Antibody Fv variants against a GntR-family regulatory protein from Streptococcus urinalis

The target is a bacterial regulatory protein of the GntR family from Streptococcus urinalis, and the sequence shown may be one domain of it.

Target: MEERNAITQYEQLALLIAKKIAKGQFKEHEKLNPIPKIGDEYSVSRETARKGLKLLESHGVLDFKHGSGVTVASSANAERFINLYQNIVAFTEIQHKISDSIEEQKSYLGELSSLYSHLIDETNE

Starting Fv, heavy chain variable domain (HC) and light chain variable domain (LC), each numbered sequentially: VH: EVQLVESGGGLVQPGGSLRLSCAASGFTISDYAIHWVRQAPGKGLEWVARIDLKEDITNYADSVKGRFTISADTSKNTAYLQMNSLRAEDTAVYYCARVLDPDTDQALAYWGQGTLVTVSS VL: DIQMTQSPSSLSASVGDRVTITCRASQDILRSLAWYQQKPGKAPKLLIYSASRRASGVPSRFSGSGSGTDFTLTISSLQPEDFATYYCQQNVENPQTFGQGTKVEIK

Both the structures and the effects described here were computed with a structure prediction model, not measured, and real binding may differ.

The first variant carried the mutation LC Asp28→Gln. Asp28 sits in CDR-L1, where its negative charge formed a salt bridge with target Lys19. The outcome of this mutation for engagement of the target was predicted to be a large loss, and the starting design stayed in place. The model could not settle on a reliable placement for the complex, so no new contacts can be described. Gln is similar in length to Asp but neutral, so it probably could not replace the charge pairing with Lys19.

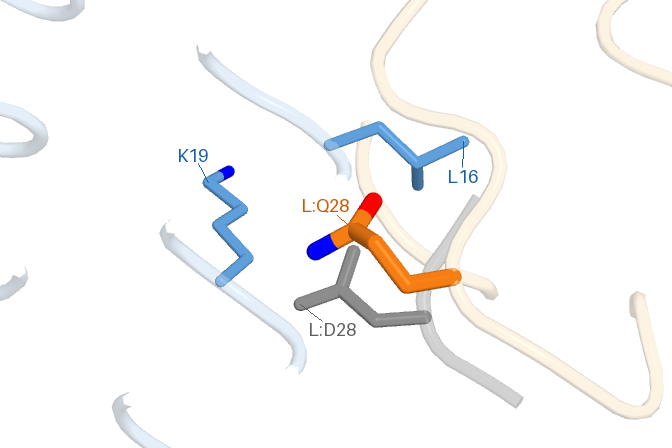
LC Asp28→Gln beside target Leu16 and Lys19, with the old side chain in gray, the new one in orange and the target's residues in blue. In every panel, a dashed line is a polar contact in that particular model; the text follows the consensus of the predictions, so the two can differ.

Next, LC Ile29→Leu and LC Leu30→Thr were made together in CDR-L1. Ile29 had no steady contact with the target, while Leu30 packed on target Gln12, Leu15, Leu16 and Lys19. For this variant, predicted affinity for the target fell relative to the best design so far, and neither mutation was kept. Leu29 only grazed target Leu16, and Thr30 still packed on Leu15, Leu16 and Lys19 but no longer on Gln12. LC Arg54 gained a salt bridge with target Asp100. Thr is smaller and more polar than Leu, which may have weakened the greasy contact, though the pair was not separated.

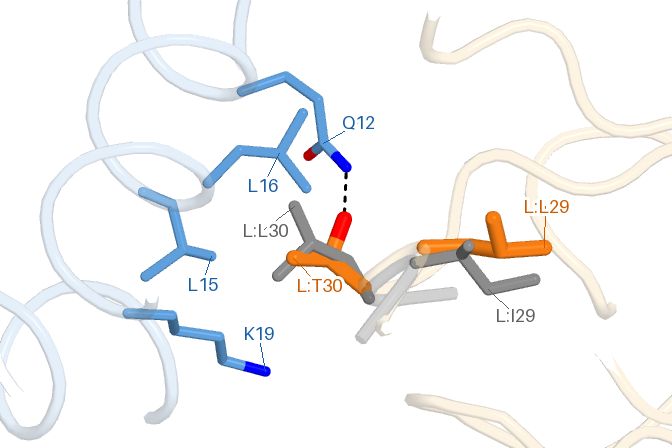
LC Leu30→Thr and LC Ile29→Leu near target Gln12, Leu15, Leu16 and Lys19.

Two CDR-H2 mutations followed, HC Arg50→Met and HC Ile57→Thr. The Arg50 side chain packed on target Ser43 and hydrogen-bonded to its backbone, and Ile57 packed on target Val44. The double mutation, when compared with the best design so far, was modelled to produce looser binding, and it was dropped. Met50 had no steady target contact, and Thr57 made only slight contact with target Asp40. Met cannot make the hydrogen bond that Arg made, and Thr offers less hydrophobic surface than Ile; either change, or both, could explain the loss.

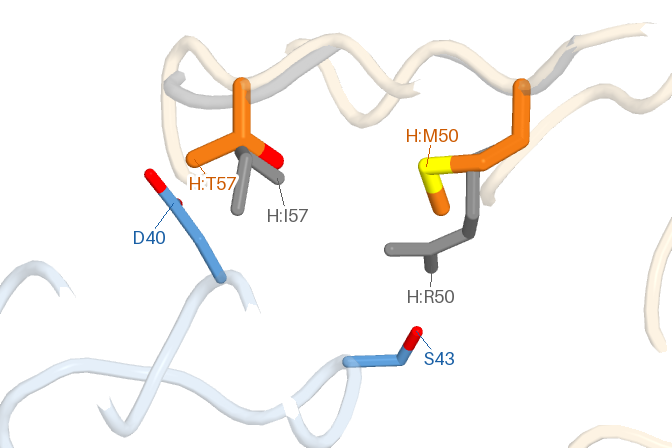
HC Ile57→Thr and HC Arg50→Met near target Asp40 and Ser43, with the old binder laid onto the new pose.

HC Thr104→Ser was a small change in CDR-H3. Thr104 packed on target Ala6, and its backbone hydrogen-bonded to target Gln12. The Ser104 variant was likely to bind the target less avidly than the best design so far, which therefore stood. Both contacts disappeared, leaving Ser104 only lightly against target Gln9. Ser lacks the methyl group of Thr, and that lost surface is a plausible cause.

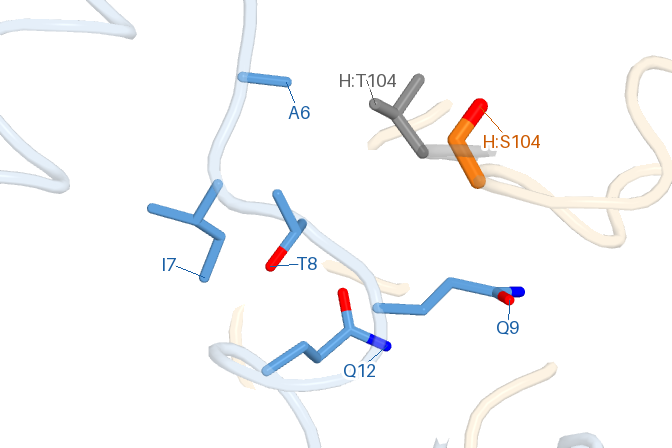
HC Thr104→Ser among target Ala6, Ile7, Thr8, Gln9 and Gln12.

LC Glu93→Asp shortened an acidic side chain in CDR-L3. Glu93 formed a salt bridge with target Lys20 and packed on target Tyr42, but it also lay close to the like charge of target Glu41. The outcome of this mutation for engagement of the target was predicted to be a loss, and Glu93 remained. Asp93 merely brushed target Glu41, Tyr42 and Ser43, without the salt bridge. Nearby LC Asn94 lost its hydrogen bonds to Asp40, Glu41 and the Ser43 side chain, though its backbone gained one to Ser43. New contacts also appeared between HC Thr104 and target Thr8, and between LC Arg54 and target Asp100. The shorter side chain probably gave up the attraction to Lys20 while keeping a negative charge near Glu41.

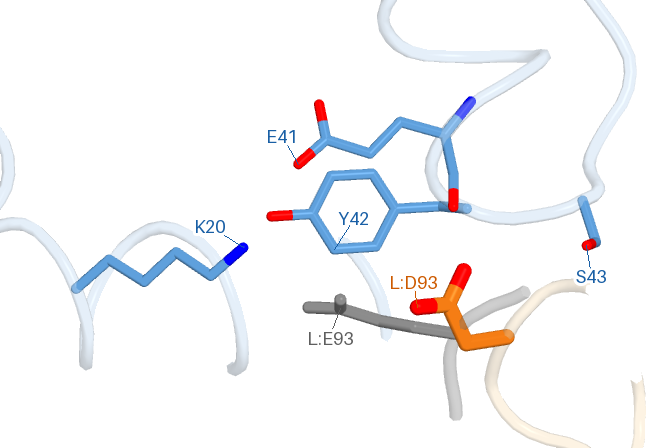
LC Glu93→Asp near target Lys20, Glu41, Tyr42 and Ser43.

HC Ile57→Phe returned to CDR-H2, where Ile57 packed on target Val44. For this variant, predicted affinity for the target rose relative to the best design so far, and Phe57 was carried forward. Phe57 packed on target Gly39, Asp40, Ser43 and Val44. Its larger aromatic surface may account for the wider contact and the gain.

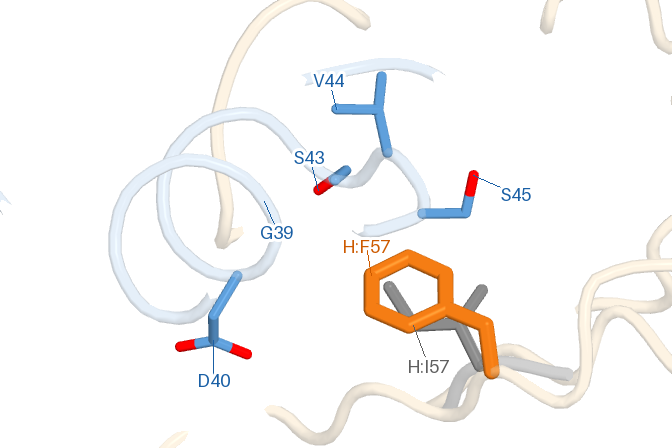
HC Ile57→Phe near target Gly39, Asp40, Ser43, Val44 and Ser45.

With Phe57 in place, LC Glu93→Met was tried. Glu93 still paired with target Lys20, sat near target Glu41 and packed on target Tyr42. The mutation, when compared with the best design so far, was modelled to produce tighter binding, and Met93 was carried forward. Met93 packed on Glu41 and Tyr42, and HC Glu55 gained a hydrogen bond to target Thr48. Met gave up the salt bridge but also removed the like charge beside Glu41, which may have been the better bargain.

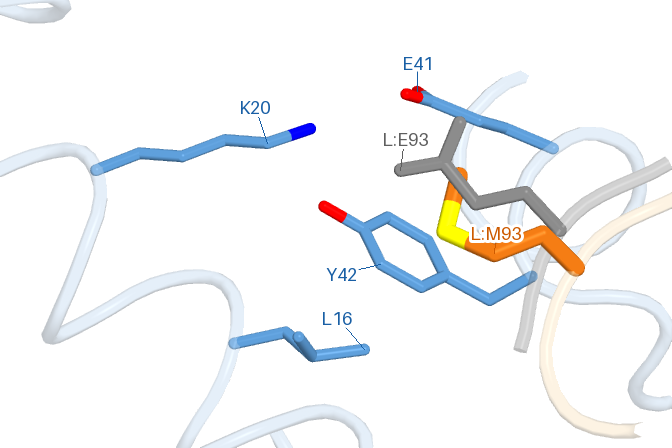
LC Glu93→Met near target Leu16, Lys20, Glu41 and Tyr42.

HC Glu55→Ile replaced a charged CDR-H2 residue with a greasy one. Glu55 hydrogen-bonded to target Ser45 and Thr48 and packed on Ser45. The Ile55 variant was likely to bind the target less avidly than the best design so far, and Glu55 was retained. Ile55 kept the packing on Ser45 but made no hydrogen bonds. Unlike Glu, its side chain cannot satisfy these polar target residues, which probably explains the loss.

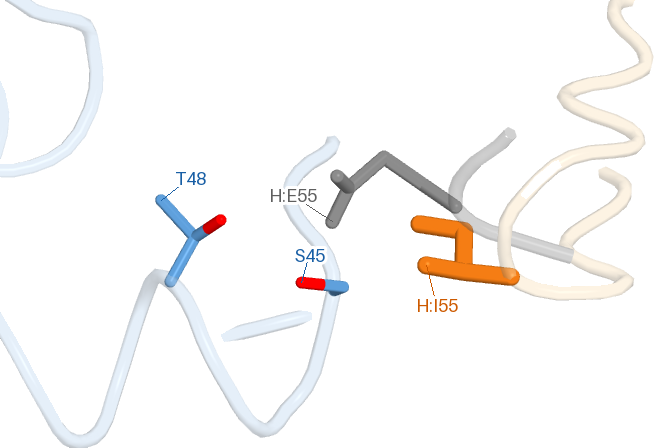
HC Glu55→Ile near target Ser45 and Thr48.

HC Phe57→Thr was then combined with LC Val92→Ile. Phe57 packed on target Ser43, Val44 and Ser45; Val92, in CDR-L3, packed on target Leu16. The outcome of this pair for engagement of the target was predicted to be essentially no change, and it was not adopted. Thr57 packed only on Ser45, while Ile92 still packed on Leu16. HC Arg50 gained packing on Ser43, HC Glu55 a hydrogen bond to the backbone of Ser45, and LC Asp28 packing on Leu16. These gains may have offset the smaller contact at position 57, but the two mutations cannot be judged separately.

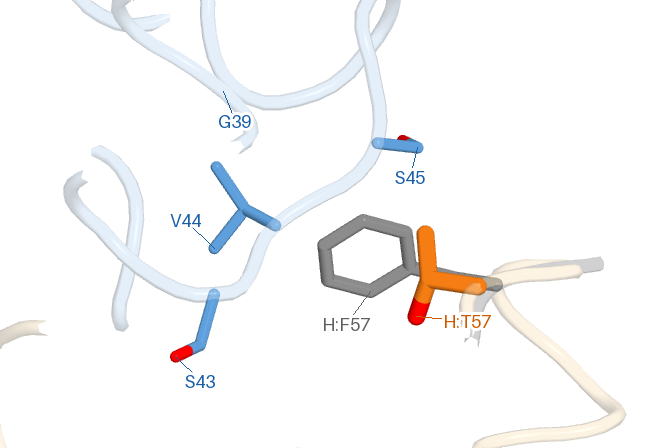
HC Phe57→Thr near target Gly39, Ser43, Val44 and Ser45.

HC Thr104→Val revisited the CDR-H3 residue that packed on target Ala6 and made a backbone hydrogen bond to target Gln12. For this variant, predicted affinity for the target fell relative to the best design so far, so Thr104 stayed. The packing on Ala6 vanished, and the backbone of Val104 hydrogen-bonded to target Gln9 instead. Hydrogen bonds were also lost from HC Arg50 to Ser43, HC Glu55 to Thr48 and HC Asp103 to Gln9, while LC Asn94 gained one to Ser43. Val is close to Thr in size but lacks its hydroxyl, so polarity may matter here, although no contact of that hydroxyl was seen.

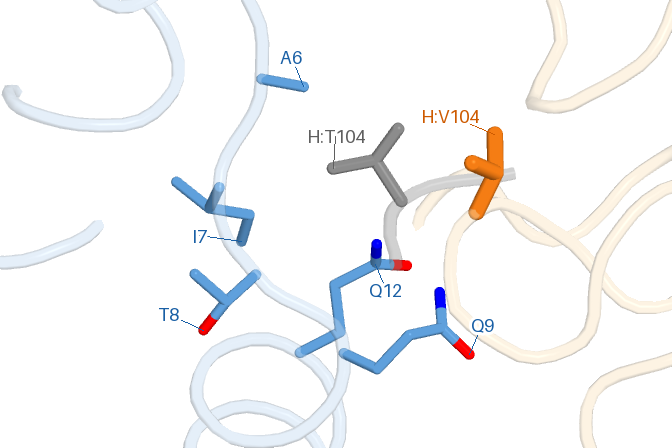
HC Thr104→Val among target Ala6, Ile7, Thr8, Gln9 and Gln12.

LC Val92→Phe put a large ring in CDR-L3, where Val92 packed on target Leu16. The mutation, when compared with the best design so far, was modelled to produce much looser binding, and it was rejected. Phe92 packed on both Gln12 and Leu16, LC Asp28 packed on Leu16, and LC Arg54 paired with target Asp100. In exchange, HC Glu55 lost its hydrogen bond to Thr48 and LC Met93 its packing on Glu41. The ring was probably too bulky for this spot, shifting neighbors that mattered more than the added contact.

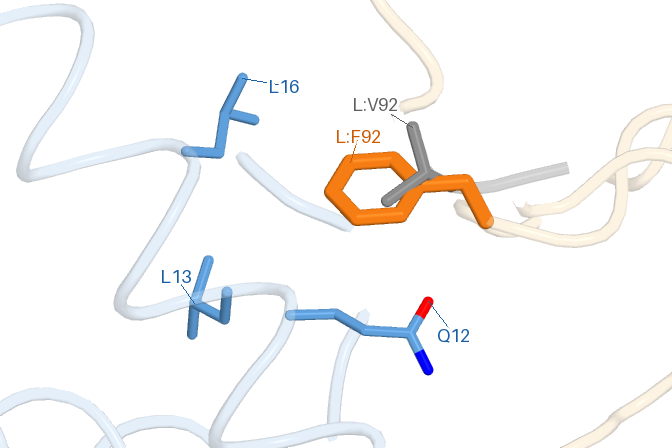
LC Val92→Phe near target Gln12, Leu13 and Leu16.

HC Arg50→Thr and LC Arg53→Ser removed one Arg from each chain. The Arg50 side chain hydrogen-bonded to the backbone of target Ser43. Arg53, in CDR-L2, hydrogen-bonded to target Asn5, formed a salt bridge with target Glu93 and packed on target His96. The double variant was likely to bind the target less avidly than the best design so far, and both Arg residues were kept. Thr50 had no steady target contact, and Ser53 retained only the packing on His96. Losing two long, positively charged side chains plausibly cost polar contacts at both sites, but their shares are unknown.

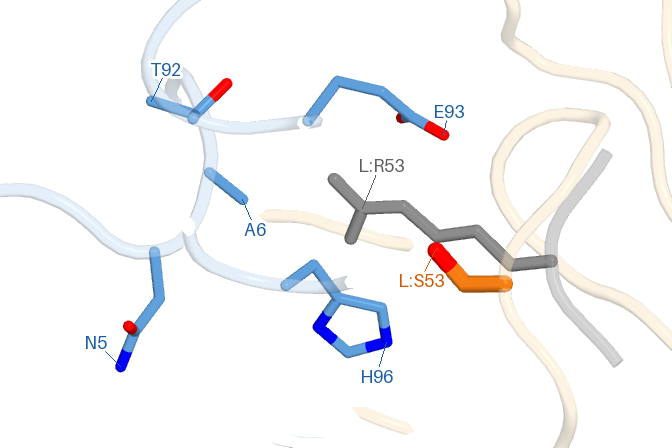
LC Arg53→Ser near target Asn5, Ala6, Thr92, Glu93 and His96.

LC Arg31→Lys exchanged one positive CDR-L1 side chain for another. Arg31 packed on target Glu93 and formed a salt bridge with it. The outcome of this mutation for engagement of the target was predicted to be no real change, and Arg31 was left in place. Lys31 still packed on Glu93, though the salt bridge was no longer seen. Keeping a positive charge near Glu93 may have been enough.

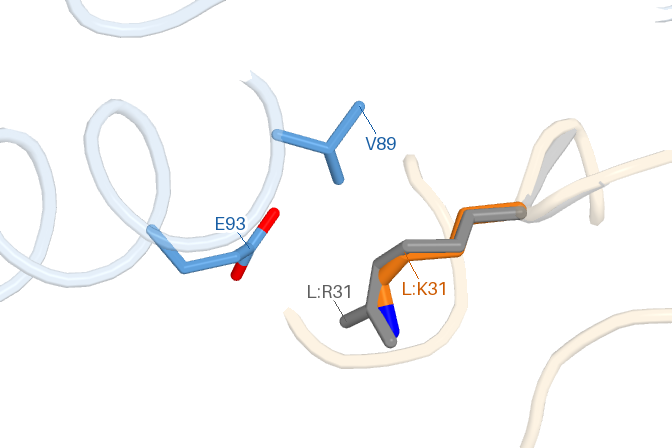
LC Arg31→Lys near target Val89 and Glu93.

HC Asn59→Gly and LC Ser52→Tyr were made together. Asn59, in CDR-H2, lightly touched target Asp40 and Ser43, and Ser52, in CDR-L2, lightly touched target Glu93. For this variant, predicted affinity for the target fell relative to the best design so far, and neither mutation was kept. Gly59 had no steady contact, whereas Tyr52 packed on Glu93 and His96. LC Arg31 gained packing on Val89, and LC Arg54 a salt bridge with Asp100. Lost were the HC Glu55 hydrogen bond to Thr48, HC Phe57 packing on Ser45 and LC Val92 packing on Leu16. The bulkier Tyr may have displaced better contacts, but Gly59 could equally have contributed.

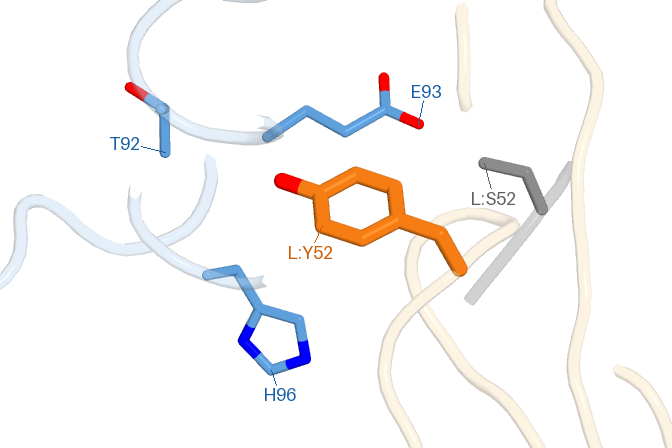
LC Ser52→Tyr near target Thr92, Glu93 and His96.

HC Thr104→Asn tested a larger polar side chain where Thr104 packed on target Ala6 and its backbone hydrogen-bonded to target Gln12. The mutation, when compared with the best design so far, was modelled to produce looser binding, and Thr104 was retained. Asn104 kept both contacts and added a side-chain hydrogen bond to the backbone of target Ile7, while HC Glu55 lost its hydrogen bond to Thr48. The local contacts do not explain the loss.

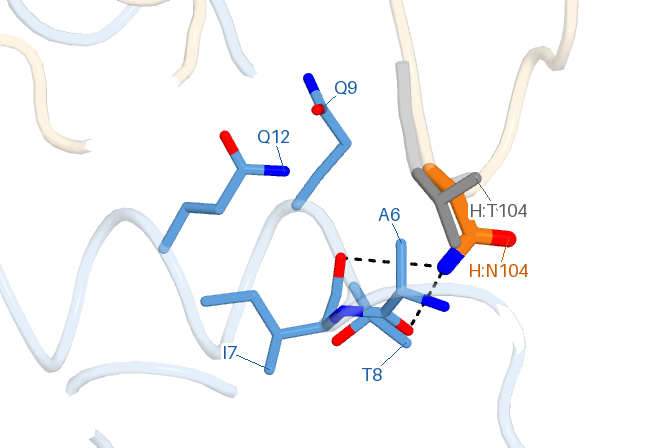
HC Thr104→Asn among target Ala6, Ile7, Thr8, Gln9 and Gln12.

HC Phe57→Ile was paired with HC Gln106→Arg in CDR-H3. Phe57 packed on target Ser43, Val44 and Ser45, and Gln106 packed on target Gln9. The double variant was likely to bind the target more avidly than the best design so far, and both mutations were carried forward. Ile57 packed on the same three residues. Arg106 kept its packing on Gln9 and added hydrogen bonds to Gln9 and to the backbones of Tyr42 and Ser43. HC Arg50 and HC Asn59 gained packing on Ser43, and HC Glu55 a hydrogen bond to the backbone of Ser45; LC Met93 lost its packing on Glu41. The longer reach of Arg may have helped, but the pair was never split.

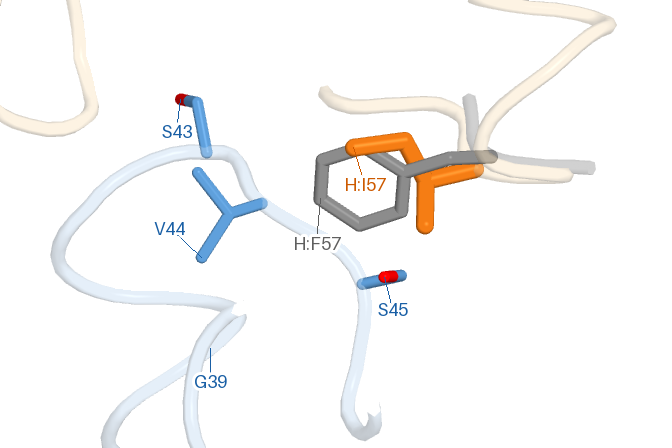
HC Phe57→Ile near target Gly39, Ser43, Val44 and Ser45.

This last variant was the best design overall, with predicted binding far stronger than the start. It differs from the start at only two positions, LC Met93 and HC Arg106, because HC position 57 went from Ile to Phe and back.

Best design, HC and LC: VH: EVQLVESGGGLVQPGGSLRLSCAASGFTISDYAIHWVRQAPGKGLEWVARIDLKEDITNYADSVKGRFTISADTSKNTAYLQMNSLRAEDTAVYYCARVLDPDTDRALAYWGQGTLVTVSS VL: DIQMTQSPSSLSASVGDRVTITCRASQDILRSLAWYQQKPGKAPKLLIYSASRRASGVPSRFSGSGSGTDFTLTISSLQPEDFATYYCQQNVMNPQTFGQGTKVEIK

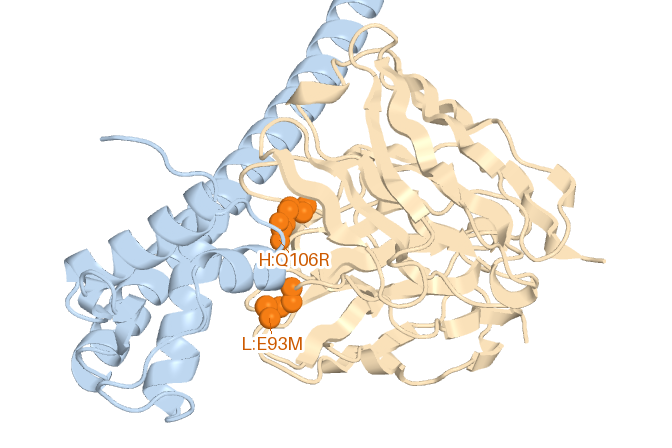
The whole final complex, with the target in pale blue, the binder in pale orange and the side chains that differ from the start as orange spheres.

Taken together, the predictions favor a binder that matches this target's charges and keeps its side chains to size. In the light chain, an acidic residue at 28 suits Lys19, and a positive one at 31 suits Glu93, where Arg and Lys fared alike. Position 93 favors uncharged, flexible Met near Glu41 and Tyr42 over Glu or the shorter Asp. Position 92 needs a modest aliphatic side chain against Leu16; Phe should be avoided. Leu30 and Arg53 look worth keeping, though each was tested only alongside another mutation.

In the heavy chain, Glu55 should stay polar to serve Ser45 and Thr48. Thr104 is best left alone, since Ser, Val and Asn all fared worse. Arg50 appears useful for reaching Ser43, as both variants lacking it lost ground, but always with a second mutation present. Position 57 is more forgiving: Phe beat Ile when tested alone, yet Ile returned in the best design beside Arg106, whose long, polar side chain is probably an asset. Finally, new contacts alone are a poor guide: the salt bridge between LC Arg54 and Asp100 appeared only in variants predicted to bind less well.